# Side-chain replacements in a minibinder against a DUF2384 domain-containing protein

This site on a DUF2384 domain-containing protein from Myxococcales posed a mixed chemical problem. Hydrophobic side chains sat among flexible, positively charged lysines and arginines, beside a C-terminal tail with polar backbone groups. A binder had to cover the greasy surface while compensating for any water it stripped from the polar parts.

Target sequence: MAPMDSLTKLLGGRTVLGTTLKNEDDLVELVREGLPYASLERVADGLQLTLDEAADSLRLPRRSLSRRKEKGEKLNPQESERALRLARLAVRAEEVLGDMEKVYRWLRKPNRALGGKPPLSMLDVDVGAAQVEHVLGRIQYGVYS

Starting minibinder, 63 residues: MNANVIFVDELDKDTFKLYVEYMDGNEIKYLKFEQEGDAKDYEEDDDKAVELAKKLIAEYLAR

Computed backbone of the complex, before any changes:
């Protein structure tokens, strides 16, 4: 499955998004328009996270998310970018690790390559997410004998 | 020896692949080893996984 198709599915599909994601320009527009609240729920579910766990991992204020749900509002651009970052990382990790069950186990376990921290704990900031992607690249493209 | 386990890949209930990296002088080297056992034992215990990695690297280098 192409990475953009996997991302669309993880975010809740056309039913939730109202569109299909085909390229990076679509992602920019998605962030600017705002992700549906349901997309965050679908990402969390796909990774077997509660919504609270997903919010904590992304440092999304619970009061803001509760307001979004109560008022039927989309996530704001900052919230949307953080949620999209998690979803993109999950799709990338699934590609490298083989299936989503392996992804959610890997994300939760302390990893010595990340200073003993679980990869999930690194995802609240861009540089932390980049470190997790770097480890995935070492798994995928390391020169193995 | 400085060795890290970067991934424990469960292949089935009785086998797994251990993805390791280690320092060879100033260069990071990568190896992977297919092993018998329960992947979860090594996923949940990083010290045990690293101990296995060191043994396997040493055996590999002695070949």
């Amino acid at each position: 499955m192409a990475p953009m198709d996997s991302l669309t599915k993880l975010l809740g599909g056309r039913t939730v998004l109202g569109t299909t994601l085909k390229n990076e320009d679509d992602l920019v527009e998605l962030v600017r328009e705002g992700l549906p609240y349901a997309s965050l729920e679908r990402v969390a579910d796909g990774l077997q996270l509660t919504l609270d766990e997903a919010a904590d991992s992304l440092r999304l204020p619970r009061r803001s998310l509760s307001r979004r749900k109560e008022k039927g509002e989309k996530l704001n651009p900052q919230e949307s970018e953080r949620a999209l970052r998690l979803a993109r990382l999950a799709v990338r990790a699934e590609e490298v690790l083989g299936d989503m069950e392996k992804v959610y186990r890997w994300l939760r376990k302390p990893n010595r390559a990340l200073g003993g921290k679980p990869p999930l704990s690194m995802l609240d900031v861009d540089v932390g997410a980049a470190q997790v992607e770097h480890v995935l690249g070492r798994i995928q493209y390391g020169v193995y004998s | 020896m400085n060795a890290n386990v970067i991934f424990v890949d469960e292949l089935d209930k009785d086998t797994f692949k251990l993805y390791v990296e280690y320092m060879d002088g100033n260069e990071i080297k990568y190896l992977k080893f297919e092993q018998e056992g329960d992947a979860k034992d090594y996923e949940e215990d990083d010290d045990k996984a690293v101990e296995l990695a060191k043994k396997l690297i040493a055996e590999y280098l002695a070949r």

All structures and binding changes here were computed, not measured. Each variant was built on and compared with the parent sequence, meaning the best design up to that point.

## D46E/D47E/Y60E

In the binder's second helix, Asp46 and Asp47 formed salt bridges with target Arg112, and Tyr60 hydrogen-bonded to target Ser145. The D46E/D47E/Y60E variant's predicted binding fell far short of the parent's. No reliable complex emerged. The longer acids may have fitted Arg112 poorly despite keeping their charge, but the loss of the tyrosine could also have been responsible.

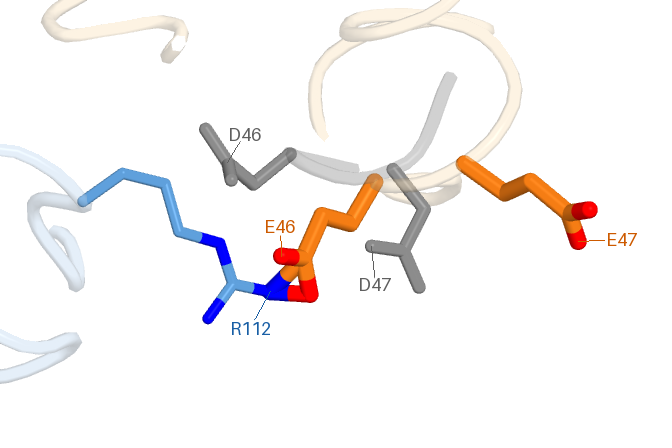
D46E and D47E beside target Arg112, with old side chains in gray, new ones in orange and target residues in blue. Here and below, any dashes link polar atoms that lie close in one sampled model; the text counts only contacts that most of the models share.

## E21D/Y30A

Binder Glu21, on strand 2, paired with target Arg138, while Tyr30, on strand 3, lay against target Arg138, Gly142 and Tyr144. When the binder carried E21D/Y30A, its predicted affinity rose sharply, and this became the parent sequence.

Asp21 kept the salt bridge and also packed against Arg138. Ala30 still touched that arginine and made a backbone-to-backbone hydrogen bond with target Val143. Strand 1 gained contacts with target Asn111, Ala113 and Val135, although binder Glu10 lost its bonds to Lys102 and Arg105, and binder Tyr19 left Tyr144. Smaller side chains plausibly let the sheet settle closer, but neither replacement could be credited alone.

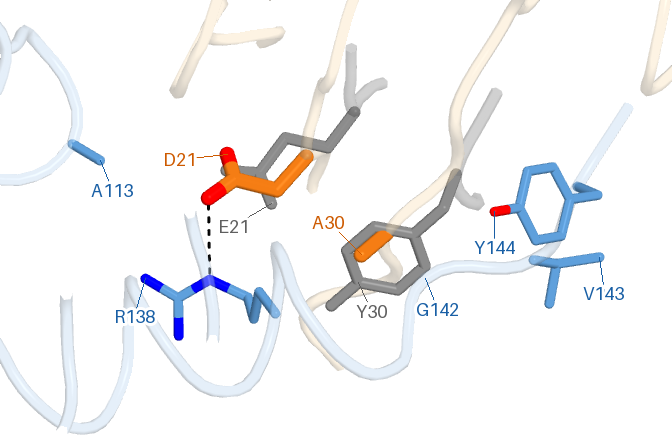
Y30A and E21D with target Ala113, Arg138, Gly142, Val143 and Tyr144.

## N4R

Asn4, on the binder's first strand, rested against target Arg112 and Ala113. With N4R, modelled affinity stayed about where it was, and the parent was kept. Arg4 preserved both contacts but brought a positive charge near target Arg138, and binder Glu43 lost its salt bridge to Arg105. The position apparently tolerated a longer side chain without profiting from it.

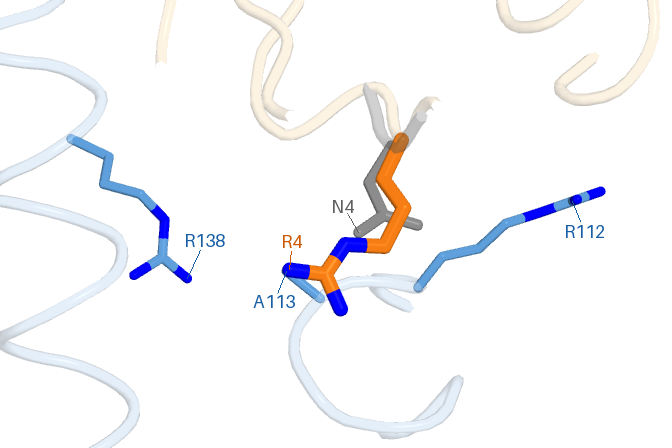
N4R near target Arg112, Ala113 and Arg138.

## D9P/K32R/E43P

Binder Asp9 and Glu43 formed salt bridges with target Lys102 and Arg105, respectively. Lys32, on strand 3, lay along the target's tail, hydrogen-bonding to the backbone of Gln140, Val143 and Ser145. The D9P/K32R/E43P variant was predicted to underperform the parent badly, and it could not be placed with confidence. Proline lacks an amide hydrogen and may have distorted strand 1 or helix 1, though the bulkier arginine was another suspect.

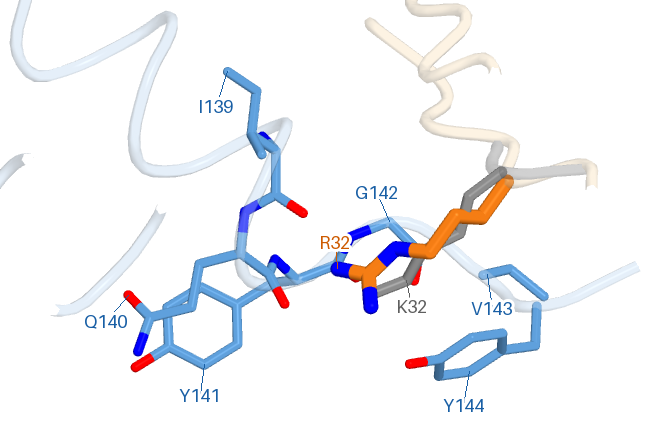
K32R laid onto the parent's pose, beside target residues Ile139 through Tyr144.

## Y19H

Tyr19, on the binder's second strand, leaned on target Ile139. With histidine there, the binder was expected to gain affinity, and Y19H was carried forward. His19 retained the packing and added a hydrogen bond to the backbone of Ile139. The smaller ring probably put a polar atom where the target's main chain could reach it.

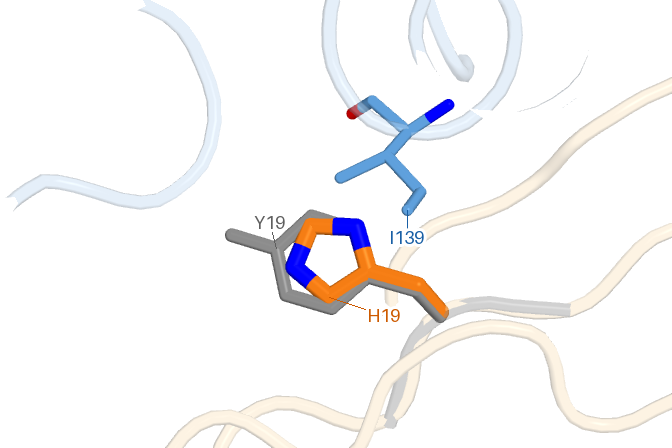
Y19H next to target Ile139.

## D9E

Binder Asp9, on strand 1, was paired with target Lys102. With D9E, computed affinity fell steeply. Glu9 made no lasting contact with the target. Since the charge was unchanged, the likely cause was geometry: one extra methylene can misplace a carboxylate and makes the side chain costlier to hold still.

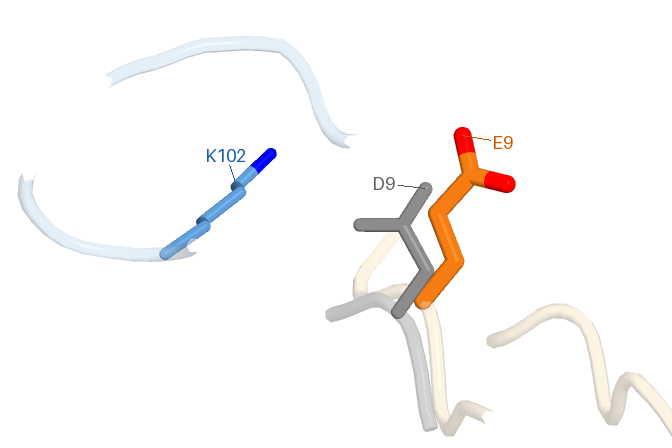
D9E and target Lys102.

## I6T/D46R/D47Y

Binder Ile6, on strand 1, nestled against target Val135, Arg138 and Ile139, while its backbone hydrogen-bonded to Trp106 and Asn111. Binder Asp46 and Asp47 held target Arg112. In predicted binding, the I6T/D46R/D47Y variant trailed the parent by a wide margin, with no dependable binding mode. It removed both acids, set an arginine opposite an arginine and made a hydrophobic contact more polar, any of which could have hurt.

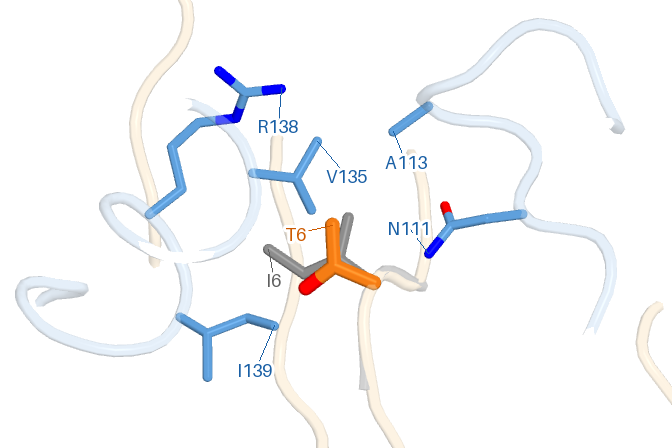
I6T superimposed on the parent's pose, with target Asn111, Ala113, Val135, Arg138 and Ile139.

## I6L/I28T/A30Y

Binder Ile6, Ile28 and Ala30 all touched target Arg138, the latter two from strand 3. When the binder carried I6L/I28T/A30Y, its modelled affinity declined.

Leu6 reproduced the isoleucine's contacts, and Tyr30 kept the backbone bond to target Val143. Thr28, however, disengaged, and binder Asp21 stopped packing on Arg138. Poorer coverage of that arginine may have outweighed gains elsewhere, including a restored bond from binder Glu10 to target Lys102.

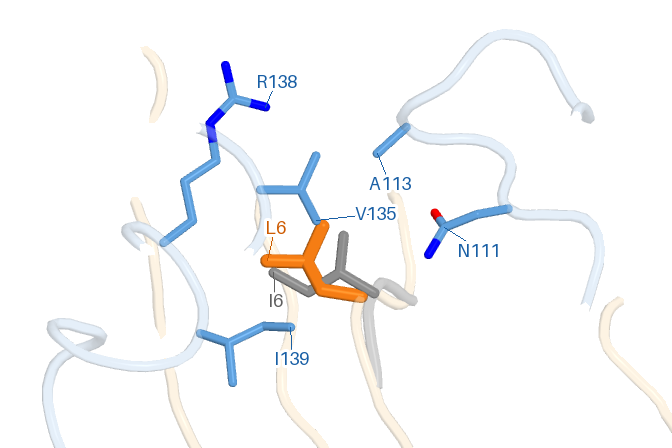
I6L among target Asn111, Ala113, Val135, Arg138 and Ile139.

## H19F/A30K/E43Q

Binder His19 and Ala30 hydrogen-bonded to the target backbone at Ile139 and Val143, and the backbone of binder Glu43 bonded to target Lys109. With H19F/A30K/E43Q, predicted affinity dropped heavily, leaving the complex too uncertain for contacts to be read. Phenylalanine could not supply histidine's hydrogen bond, and Lys30 would have put positive charge beside target Arg138, so either might have contributed.

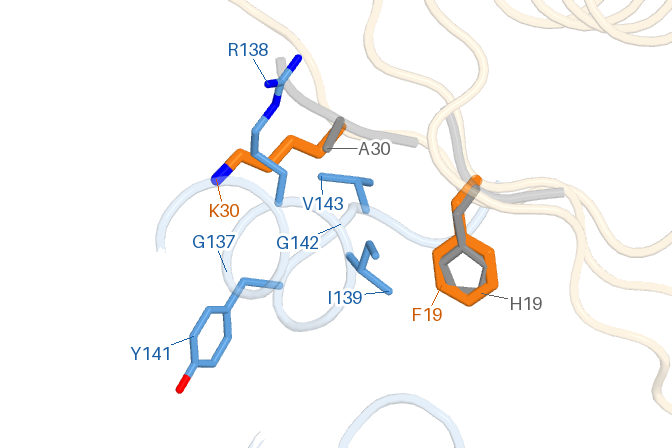
A30K and H19F near target Arg138, Ile139, Tyr141, Gly142 and Val143.

## I6Q/E43K/D47Q

Binder Ile6 covered target Val135 and Ile139, Glu43 met target Lys109, and Asp47 paired with target Arg112. A binder bearing I6Q/E43K/D47Q was expected to lose much of its affinity. No convincing pose was found. A polar amide on hydrophobic surface, together with less negative charge facing a basic site, offered a reasonable joint explanation.

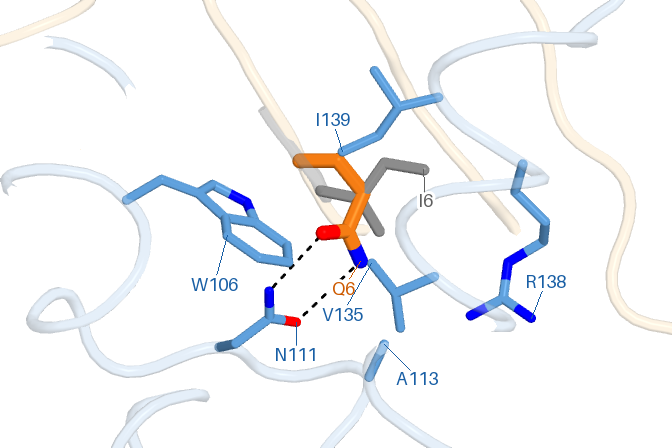
I6Q with target Trp106, Asn111, Val135, Arg138 and Ile139.

## A30Y

Binder Ala30 sat against target Arg138 and shared a main-chain hydrogen bond with Val143. With A30Y alone, computed affinity plunged, and the binder's placement became uncertain. This isolated position 30 and suggested that a large ring was hard to accommodate where strand 3 met the target's tail. It also supported a role for Y30A in the earlier gain.

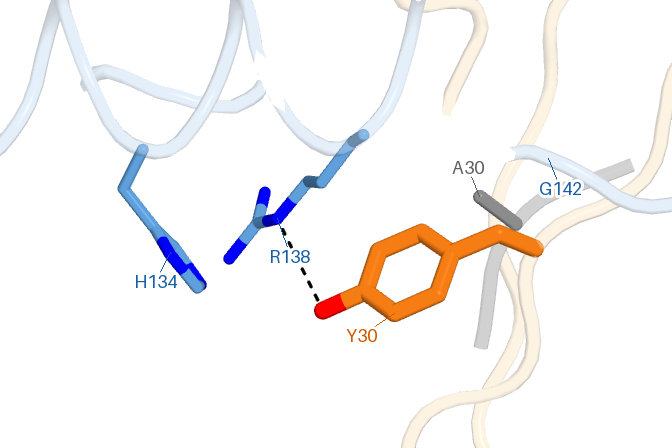
A30Y beside target His134, Arg138 and Gly142.

## I6L/D9N/Y42T

Binder Ile6 lay on target Val135, Arg138 and Ile139, Asp9 paired with target Lys102, and Tyr42, in helix 1, only grazed target Lys109. The I6L/D9N/Y42T variant outperformed the parent in predicted binding and became the new parent sequence.

Leu6 kept the same partners, and Thr42 had no persistent contact. Asn9 exchanged the salt bridge for a hydrogen bond to Lys102, which also gained a bond from the backbone of binder Glu10. Set beside D9E, this suggested that length mattered more than charge at position 9, although the gain could not be assigned to one replacement.

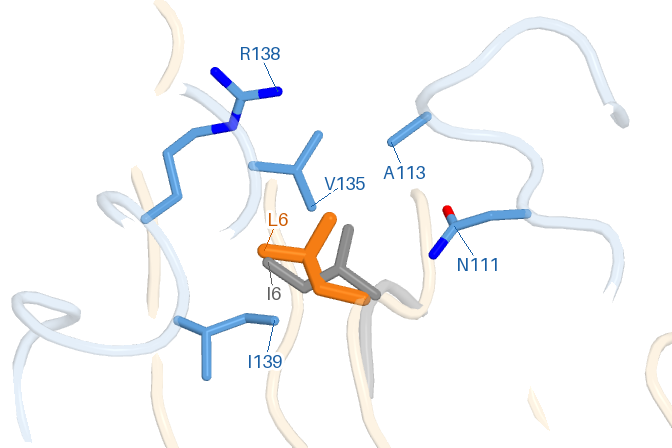
I6L facing target Asn111, Ala113, Val135, Arg138 and Ile139.

## F33P

Phe33, on the binder's third strand, touched the target's terminal Ser145. When the binder carried F33P, its predicted affinity fell a long way. Pro33 made no stable contact, binder Asn4 lost target Arg112 and Ala113, and Leu6 lost target Val135. These losses on another strand suggested that proline had disturbed the seating of the sheet.

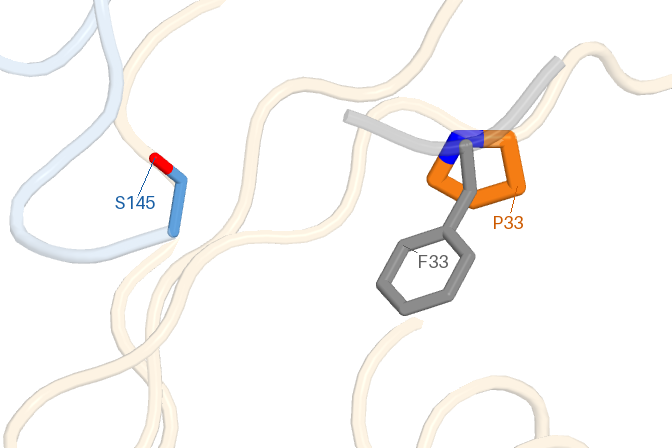
F33P near target Ser145.

## L31I

Binder Leu31, also on strand 3, just brushed target Gly142, Val143 and Ser145. With L31I, modelled affinity was essentially unchanged, so leucine stayed. Ile31 packed against Val143 and Ser145, and binder Lys32 gained a backbone hydrogen bond to Ser145. The contacts did not explain why no benefit followed.

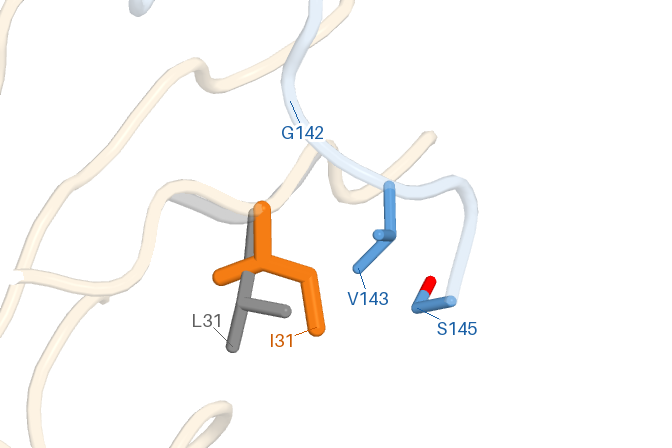
L31I alongside target Gly142, Val143 and Ser145.

## N9I/I28T/K32A

Binder Asn9 bonded to target Lys102, Ile28 touched target Arg138, and Lys32 reached the target's Gln140 backbone while lying across Gly142 and Tyr144. The N9I/I28T/K32A variant's computed binding was far weaker than the parent's, and no trustworthy arrangement was obtained. Ile9 and Ala32 could form no side-chain hydrogen bonds, and Thr28 offered less hydrophobic surface, so several attachments probably suffered together.

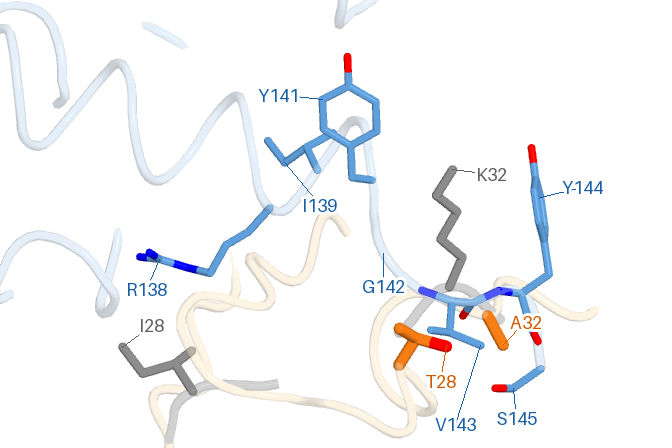
K32A and I28T overlaid on the parent's pose, with target Arg138, Ile139 and Tyr141 through Ser145.

## F7I

Phe7, on the binder's first strand, fitted among target Leu97, Lys102, Trp106 and Ile139. Carrying F7I, the binder was predicted to suffer a large loss of affinity. Its position on the target was no longer well defined. Hydrophobicity alone seemed insufficient, presumably because a short, branched side chain could not fill the space of a flat aromatic ring.

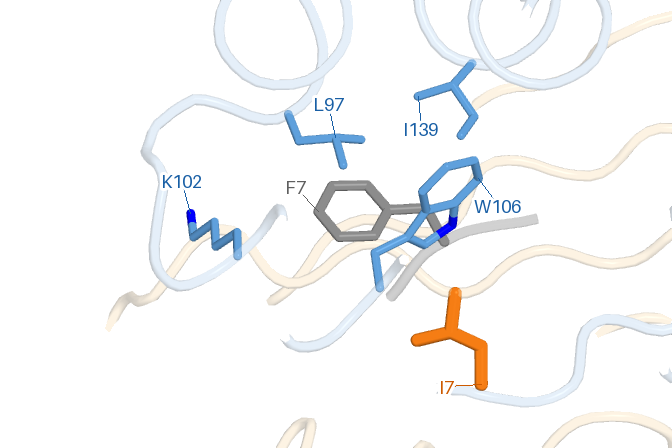
F7I placed on the parent's pose, among target Leu97, Lys102, Trp106 and Ile139.

## A30Y/D46E/Y60E

Binder Ala30 contacted target Arg138 and Val143, Asp46 paired with target Arg112, and Tyr60 rested on target Ser145. With A30Y/D46E/Y60E, expected affinity fell sharply.

Glu46 touched Arg112 without a salt bridge, while Glu60 added a hydrogen bond to Ser145. Tyr30 kept the alanine's contacts, but binder Asp21 again lost its packing on Arg138. Tyrosine therefore seemed to unsettle the fit around that arginine even when the backbone pairing survived. A30Y had been costly alone, so the share owed to the glutamates remained unclear.

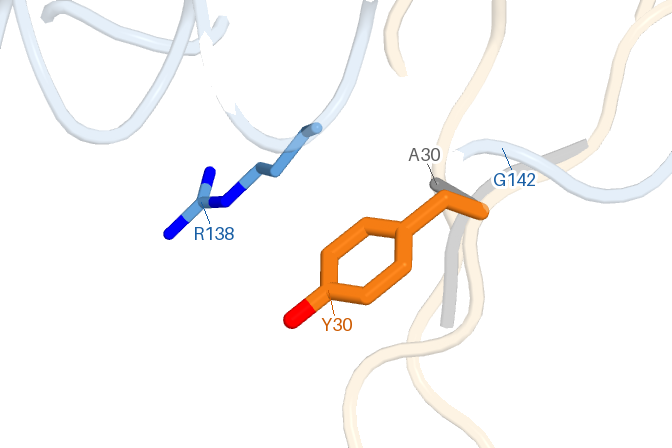
A30Y with target Arg138 and Gly142.

## The best design: I6L/D9N/Y19H/E21D/Y30A/Y42T

The best design combined E21D/Y30A, Y19H and I6L/D9N/Y42T. It had a confidently modelled interface and was predicted to bind far better than the starting minibinder.

Final sequence: MNANVLFVNELDKDTFKLHVDYMDGNEIKALKFEQEGDAKDTEEDDDKAVELAKKLIAEYLAR

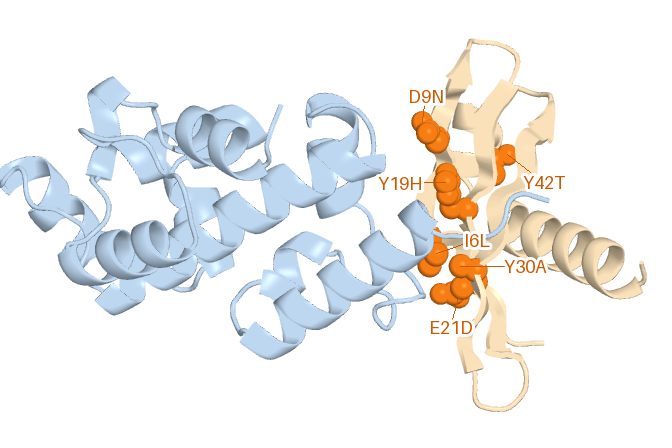
The final complex, with the target in pale blue, the binder in pale orange and side chains that differ from the start as orange spheres.

## What the predictions favored at this site

The predictions favored a hydrophobic center on binder strand 1, with aromatic Phe7 against target Leu97, Trp106 and Ile139, and leucine or isoleucine at position 6. Position 9 suited a short polar residue, asparagine or aspartate, facing target Lys102.

They also favored hydrogen bonds to the target's backbone, from binder His19 to Ile139 and from Ala30 and Lys32 to the tail. Target Arg138 was best met by that small alanine together with binder Asp21 and Ile28. The best design kept Glu43 opposite target Arg105, and Asp46 and Asp47 opposite target Arg112, though these acids were only ever replaced in combinations.

The clearest things to avoid in the binder were tyrosine at 30, isoleucine at 7, glutamate at 9 and proline at 33. Combined replacements also argued, less directly, against polar residues at 6 and against removing the acids that faced the target's basic side chains.